The target is HycI from Methanobacteriales, a peptidase involved in hydrogenase maturation. The site runs along its C-terminal helix and takes in a second helix and a nearby loop and strand.

Target sequence: MLKKKLDDFLTDCRRLLVLTVGNELRGDDGLGPYLASLLREPLTGMGHVLIDAGTVPENFTGSIRKEKPSHILIVDAVQMEAEPGTSGFIERERISEYSISTHAMPISFLVKYLEEQGDYRIALIGIQPENLEFGRGLSPRVEGAVHELASLILKALES

The starting binder is an antibody Fv: VH: QVQLKESGPGLVAPSQSLSITCTVSGFSVRYYAVHWVRQPPGKGLEWLGVIKLNDITTYNSALMSRVSISKDNSKSQVFLKMKSLQTDDTAMYYCARMTAEGGGGDWLFDYWGQGTSVTVSS VL: QAVVTQESALTTSPGETVTLTCRSSTGAVTTSHLANWVQEKPDHLFTGLIGGTSKRVPGVPARFSGSLIGDKAALTITGAQTEDEAIYFCALYYNRVWVFGGGTKLTVL

A model of the two together, with the target as the first chain:
């Protein structure tokens, strides 16, 4: 399911920008920064872009515009009322339907702003967190989901 | 056909070092976790460690001072190195693949090598 | 260090249902322990069966299923066959490390 939706999303992808969001100090909210650590080198080697935006993705809109991506994939912890480690592909029109980790600005507002700034295909991948406690690392199923997602992204771009 | 094959020295003298190579085919070691596991004669399995995407490794805490795992993605090889071998390191040594493709963040051991016998004896 | 405990031996007959268990010294086994089941046949032929508690490795017969029963991980073989005679190991995940159980020798008579 996730693989097919990701492959369909990346159709005609000229330049992917992966935008990771999260607080590495708060348990599974660190999943975005962890994914960034896995993807930065291989994405750059393929001519794609990774931005690890931490908790302030709204501060990176200028950087995004300068990179001129064809596709933007946002990755964040999302409460989806699912088992921990469940990944969901959320198409642009449904982004406002989901509770997203605490930010100064809701992701839906960021996406609207980006659409006014350029012609991007935008999607969100959410991973269901188990634990958001300060000082904890990633839970096992969330860590596994991040590794699966990293592999799926890289494989999709190599085809 | 996913395959893993271990190649090692067979016989090692006490206090020397061990190097075993796991050569794989049918998948990329870049994307899949590869574990090392050993089985002493007549005993069960002891997990030694794993190497994952981006060369992330973890090791059995009782052995981590003497074990290292590395890989070469271009050669489809994963390497186990152990220092300071003693007779109780005599075992069959296996590499095994682990996949996260089952979804939901779950990790599954799926394919195992045939193993290579290592005897530590003077 | 966590200790993972399995029955040392079980006997069943062809067509019967048998359940093997996997207990953790640290408390109840949960889905976060990512329970795996691995089969060893002669001579040192290892095959993965189940991971993530209940997810079957592709190609593994449907008679093999994994679950949590009480405080333990469980492997159930529904309609055991003579070729299922083997040693079965469970493995549990503890904060980046894996621990194998002692293995259960299943005899099918």
């Amino acid at each position: 399911m996730l693989k097919k939706k990701l492959d369909d999303f990346l159709t005609d992808c000229r330049r992917l920008l992966v935008l990771t969001v999260g607080n590495e100090l708060r348990g599974d909210d660190g999943l975005g920064p962890y994914l960034a650590s896995l993807l930065r080198e291989p994405l750059t080697g393929m001519g794609h872009v990774l931005i690890d935006a931490g908790t302030v993705p709204e501060n990176f809109t200028g950087s995004i515009r300068k990179e001129k991506p064809s596709h933007i994939l946002i990755v964040d912890a999302v409460q989806m009322e699912a088992e921990p480690g469940t990944s969901g592909f959320i198409e642009r029109e449904r982004i406002s339907e989901y509770s997203i980790s605490t930010h100064a600005m809701p992701i839906s507002f960021l996406v609207k702003y980006l659409e006014e700034q350029g012609d991007y295909r935008i999607a969100l991948i959410g991973i269901q967190p188990e634990n958001l406690e300060f000082g904890r690392g990633l839970s096992p199923r969330v860590e596994g989901a991040v590794h699966e997602l990293a592999s799926l992204i890289l494989k999709a771009l190599e085809s | 056909q996913v395959q893993l094959k271990e190649s090692g020295p067979g016989l090692v003298a006490p206090s020397q070092s061990l190097s075993i190579t796991c050569t794989v085919s049918g998948f990329s070691v870049r994307y899949y976790a590869v574990h090392w596991v050993r089985q002493p004669p007549g005993k069960g399995l002891e997990w030694l460690g794993v190497i994952k995407l981006n060369d992330i490794t973890t090791y059995n805490s009782a052995l981590m001072s003497r074990v290292s795992i590395s890989k070469d993605n271009s050669k489809s090889q994963v390497f186990l190195k152990m220092k300071s071998l003693q007779t109780d390191d005599t075992a069959m040594y296996y590499c095994a693949r682990m996949t996260a493709e089952g979804g939901g963040g779950d990790w599954l051991f799926d394919y195992w090598g045939q193993g290579t016998s290592v005897t530590v004896s003077s | 260090q966590a200790v993972v405990t399995q029955e040392s031996a079980l006997t069943t007959s062809p067509g019967e249902t048998v359940t093997l268990t996997c207990r953790s010294s640290t408390g109840a086994v949960t889905t976060s322990h990512l329970a795996n089941w691995v089969q060893e046949k002669p001579d040192h032929l290892f095959t993965g069966l189940i991971g993530g508690t209940s997810k079957r490795v592709p190609g593994v017969p449907a008679r093999f299923s994994g679950s949590l029963i009480g405080d333990k991980a469980a492997l159930t073989i529904t309609g055991a066959q003579t070729e299922d005679e083997a040693i079965y190991f469970c493995a549990l995940y503890y904060n980046r490390v894996w621990v194998f159980g002692g293995g259960t020798k299943l005899t099918v008579l």

H: and L: mark the binder's heavy and light chains, each numbered sequentially, and unprefixed residues are the target's. All structures and outcomes here are computed predictions, with no assay behind them.

## Variant 1

How would the starting design fare with L to F at position H:53, G to A at H:104 and G to D at H:105?

Far worse, by prediction. H:L53 rests against L38, and the two CDR-H3 glycines lie close to R141 and E148. The variant has no reliable pose, so crowding, or repulsion between H:D105 and E148, is only a guess.

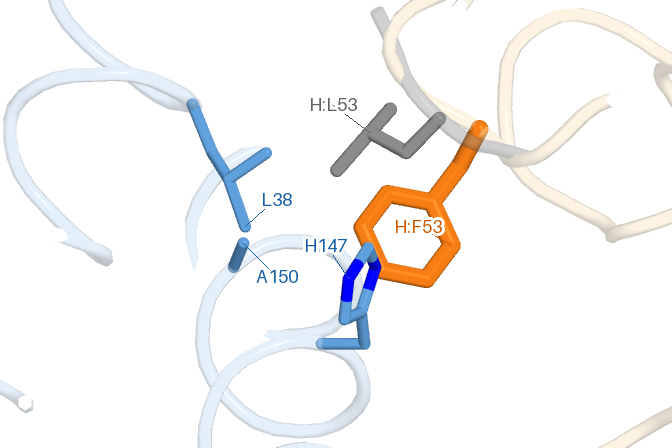
L to F at H:53 near L38, H147 and A150, overlaid on the earlier pose, with the old side chain gray, the new one orange and target residues blue. These views use one predicted model apiece and draw its polar contacts as dashes; the description keeps to bonds found in a majority of the models.

## Variant 2

Does affinity improve with Y to L at position H:31, T to E at L:31 and L to S at L:34?

No, predicted affinity drops sharply, and no dependable pose emerges. H:Y31 lies on S151, L154 and K155 and hydrogen-bonds to E158, which leucine cannot do. L:T31 and L:L34 both touch R141, so both ends of the helix may lose support.

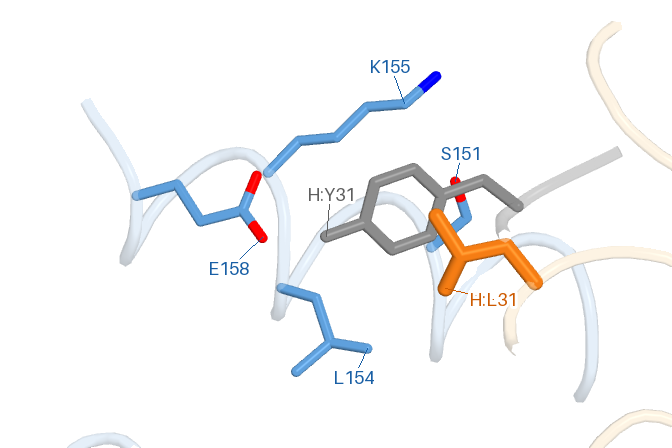
Y to L at H:31, with S151, L154, K155 and E158.

## Variant 3

Do N to F at position H:54, D to Y at H:106 and S to P at L:32 tend to improve or spoil binding?

They are predicted to spoil it badly. H:N54 hydrogen-bonds to the backbone of S37, which a phenylalanine side chain cannot. H:D106 grazes R141, and L:S32 meets P140. The new placement is too uncertain to assign blame.

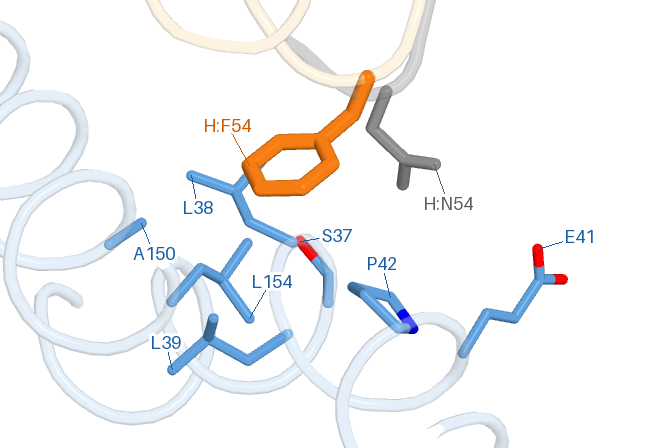
N to F at H:54, with S37, L38 and their neighbours.

## Variant 4

Is binding increased, decreased or unchanged by W to K at position H:107 and Y to V at L:93?

Greatly decreased, in the model. H:W107 covers G144 and H147, while L:Y93 contacts P140 and hydrogen-bonds to E143. No credible complex forms, plausibly because neither replacement offers a broad ring to cover the helix.

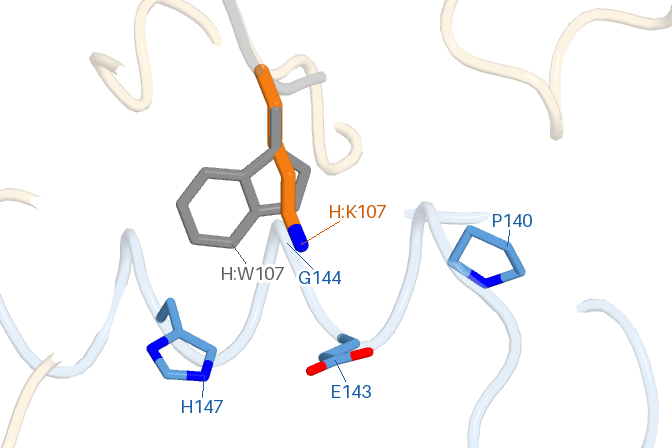
W to K at H:107, overlaid on the earlier pose near G144 and H147.

## Variant 5

What happens to binding with G to R at position H:104 and T to D at L:31?

Predicted binding increases, and this variant becomes the working design. Where glycine only brushes the target, H:R104 forms a salt bridge with E83 and hydrogen-bonds to the backbone of P84. It also contacts R141, despite their like charges. L:D31 replaces threonine's hydrogen bond to R141 with a salt bridge. Either new charge pair could explain the gain.

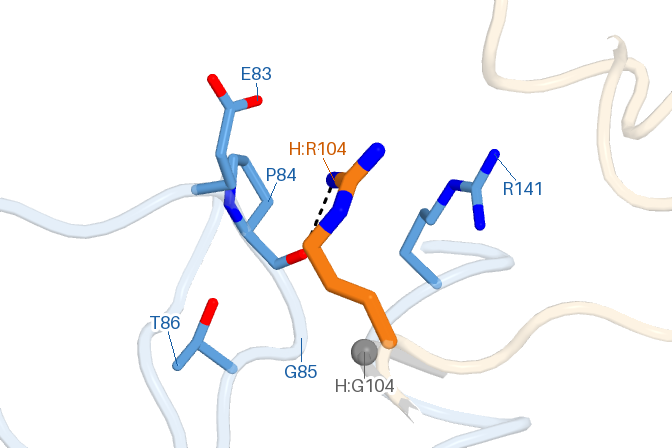
G to R at H:104, with E83, P84, G85 and R141.

## Variant 6

How would the working design fare with Y to D at position H:32, T to I at H:99 and L to Y at L:34?

Likely far worse. H:Y32 only skims K155, H:T99 makes no lasting contact, and L:L34 sits on P140 and R141. With no trustworthy pose for the variant, the contacts do not explain the loss.

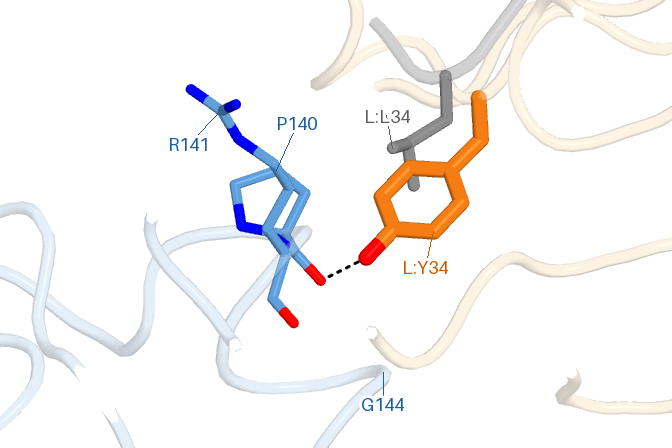
L to Y at L:34, with P140, R141 and G144.

## Variant 7

Is affinity improved by Y to F at position H:31, L to T at L:34 and R to G at L:96?

No, modelled affinity drops. H:F31 keeps the packing on S151, L154 and K155 but lacks the hydroxyl that bonds to E158. L:T34 hardly reaches P140, L:G96 gives up a faint contact with E143, and H:R104 loosens from E83 and R141. These losses probably add up.

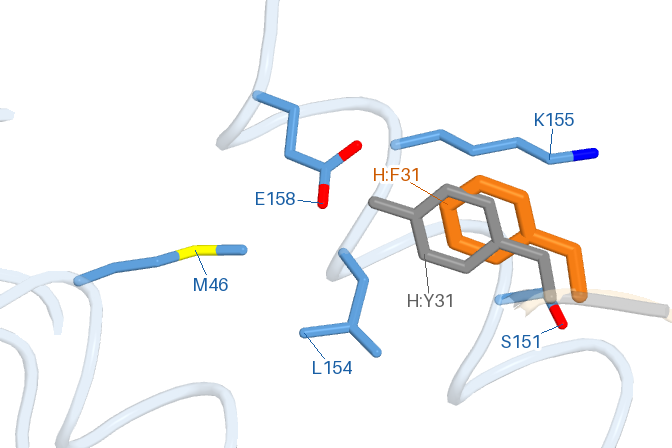
Y to F at H:31, with S151, L154, K155 and E158.

## Variant 8

Do Y to D at position H:32, K to Y at H:52 and T to I at H:99 help or harm binding?

They are predicted to help, and all three are carried forward. H:Y52 still packs against H147, though lysine's salt bridge with E143 is gone. H:D32 only grazes K155, and H:I99 has no stable contact. A new backbone hydrogen bond between H:G103 and S87 may contribute. Two of these edits also appear in variant 6, so their accompanying edit evidently matters.

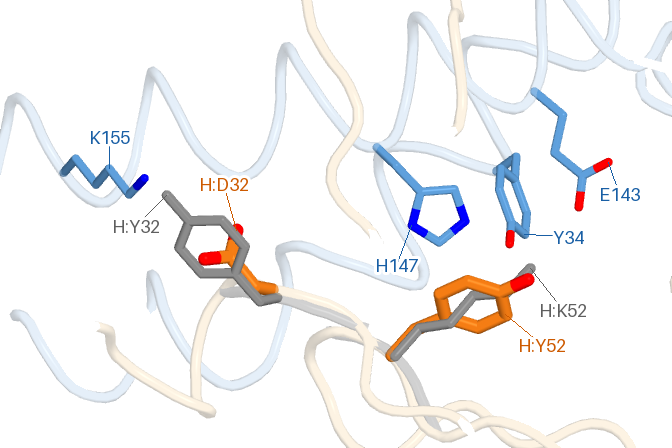
K to Y at H:52 and Y to D at H:32, with E143, H147 and K155.

## Variant 9

Do G to R at position H:102, G to E at H:103 and G to W at H:105 increase binding, decrease it or leave it unchanged?

They decrease computed binding greatly. H:R102 gains a salt bridge with E148, and H:W105 packs against G85, G144, A145 and E148. However, the loop loses its backbone hydrogen bonds to S87 and E148, and H:R104 loses contacts. Added side chains seem a poor trade for a closely fitting backbone.

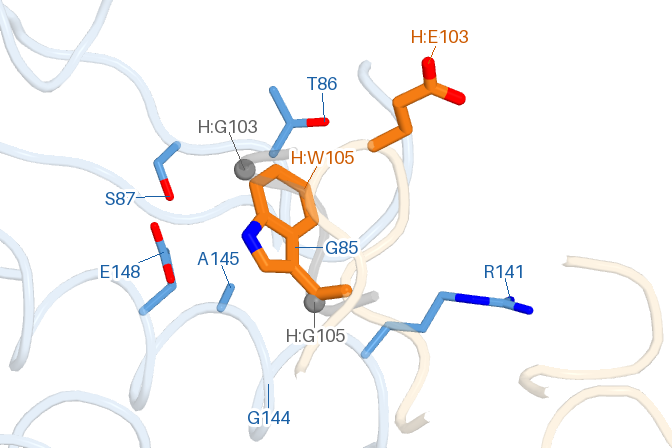
G to W at H:105 and G to E at H:103, with G85, S87, G144 and E148.

## Variant 10

What becomes of binding after L to N at position H:53 and D to M at H:106?

Predicted binding falls steeply. H:L53 now packs on A150 and L154, a nonpolar patch, whereas polar asparagine makes only glancing contacts. Neutral methionine forfeits the salt bridge H:D106 now makes with R141. H:G102 and H:R104 also lose backbone hydrogen bonds, suggesting that CDR-H3 shifts.

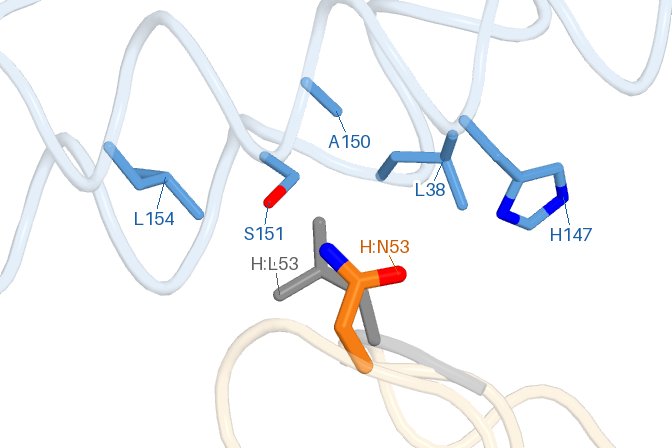
L to N at H:53, with L38, H147, A150 and L154.

## Variant 11

How would I to L at position H:56, G to H at H:103 and D to E at H:106 compare with the working design?

Likely worse. H:L56 packs more closely on the target's Y34, H:E106 keeps the salt bridge with R141, and H:H103 keeps the bond to S87. But H:102 and H:103 both lose their backbone hydrogen bonds to E148, the most apparent cost.

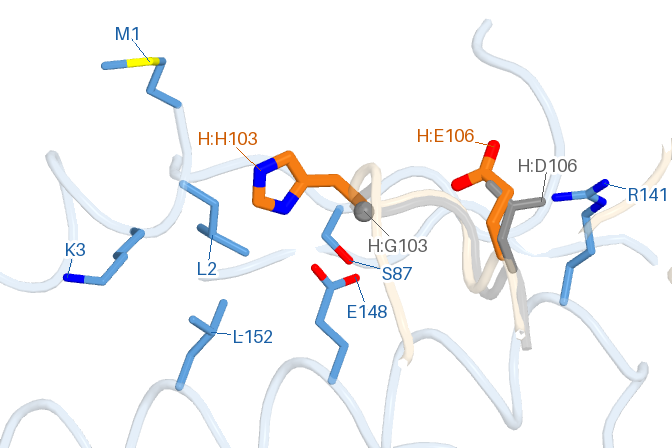
G to H at H:103 and D to E at H:106, with S87, R141 and E148.

## Variant 12

Does affinity improve with A to D at position H:33, D to G at H:55 and L to Y at L:34?

Yes, predicted affinity improves, and this becomes the working design. L:Y34 retains leucine's packing on P140 and R141 and adds hydrogen bonds to the backbones of P140 and G144. H:D33 just reaches H147, H:55 stays clear of the target, and L:D31 swaps its salt bridge with R141 for a backbone hydrogen bond. The tyrosine is a plausible contributor, but it also appears in variant 6, so any benefit seems to depend on context.

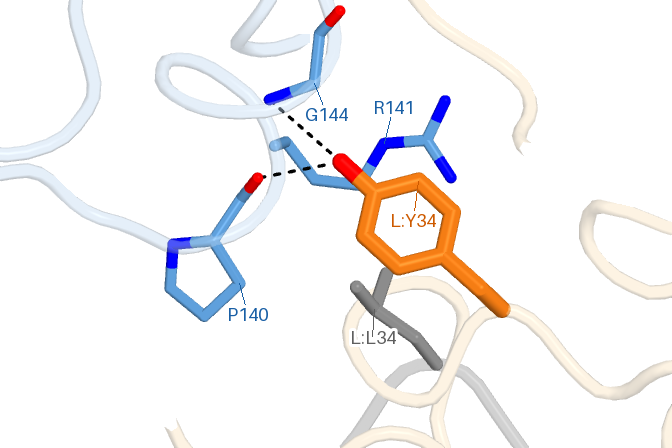
L to Y at L:34, with P140, R141 and G144.

## Variant 13

Do Y to S at position L:34 and Y to W at L:93 tend to strengthen or spoil binding?

They spoil modelled binding severely. L:S34 no longer holds the target, presumably being too short. L:W93 still meets P140 but loses the hydrogen bond to E143. H:R104 also loses contacts along E83 to G85, and a restored salt bridge from L:D31 to R141 does not compensate.

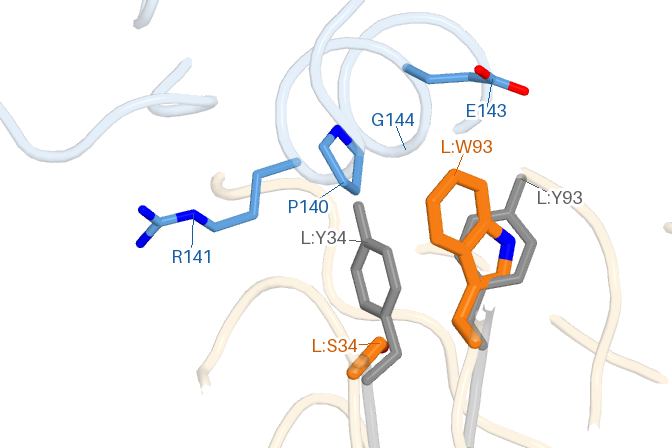
Y to S at L:34 and Y to W at L:93, with P140, R141, E143 and G144.

## Variant 14

Is binding raised, lowered or unchanged by Y to D at position H:31, Y to N at H:52 and G to N at H:103?

Much lowered, by prediction, with no convincing pose. The edits remove rings from L154 and H147, may set an acid beside E158, and add a side chain where the backbone meets S87 and E148. Any of these could be costly.

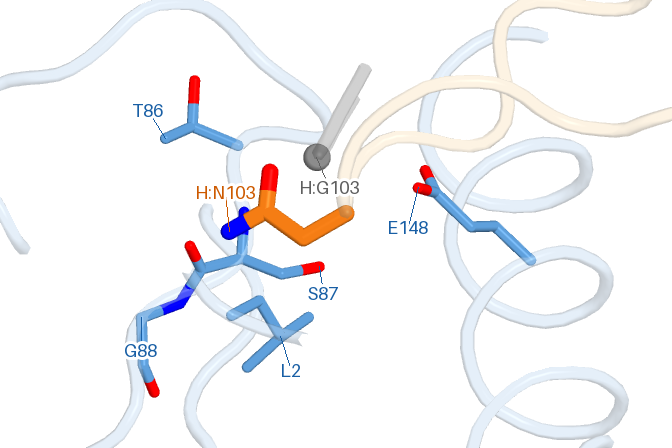
G to N at H:103, overlaid on the earlier pose near S87 and E148.

## Variant 15

What happens with Y to L at position H:31, G to D at H:102 and R to Y at L:96?

Predicted binding decreases sharply, and the pose is unresolved. Leucine again removes the hydroxyl that bonds to E158. H:G102 bonds through its backbone to E148, which might repel aspartate, while L:R96 only skims E143.

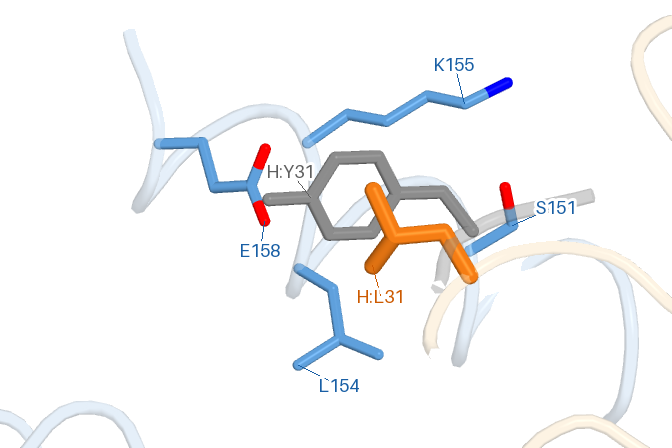
Y to L at H:31, with S151, L154, K155 and E158.

## What the target wants

The best design is variant 12, which also carries the edits of variants 5 and 8. It is predicted to bind far better than the start, with a confidently modelled interface.

Final sequence: VH: QVQLKESGPGLVAPSQSLSITCTVSGFSVRYDDVHWVRQPPGKGLEWLGVIYLNGITTYNSALMSRVSISKDNSKSQVFLKMKSLQTDDTAMYYCARMIAEGGRGDWLFDYWGQGTSVTVSS VL: QAVVTQESALTTSPGETVTLTCRSSTGAVTDSHYANWVQEKPDHLFTGLIGGTSKRVPGVPARFSGSLIGDKAALTITGAQTEDEAIYFCALYYNRVWVFGGGTKLTVL

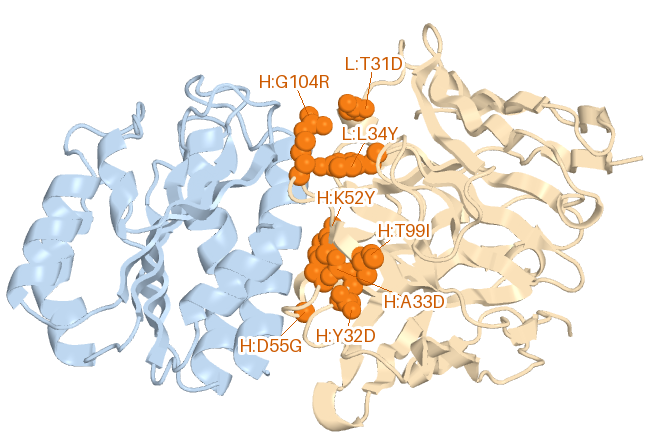
The final complex, with the target pale blue, the binder pale orange and side chains that differ from the start as orange spheres.

Every variant combines edits, so individual preferences are inferences. The predictions favor aromatic rings along the C-terminal helix: H:Y31 on L154 and K155, H:Y52 and H:W107 at H147, and L:Y34 and L:Y93 at P140. Tyrosine also supplies hydrogen bonds at H:31, L:34 and L:93. Nonpolar H:L53 suits A150, and polar H:N54 suits the backbone of S37.

In CDR-H3, the predictions favor glycines at H:102, H:103 and H:105, whose backbones all bond to E148. Complementary charges surround this core, with H:R104 at E83, H:D106 at R141, H:R30 at E158 and, in the final model, H:D32 at K155.

They disfavor adding side chains at those glycines, replacing H:Y31 or L:Y93, putting small polar residues at L:34, and losing the acid at H:106. New contacts do not appear to repay the loss of the backbone hydrogen bonds to E148.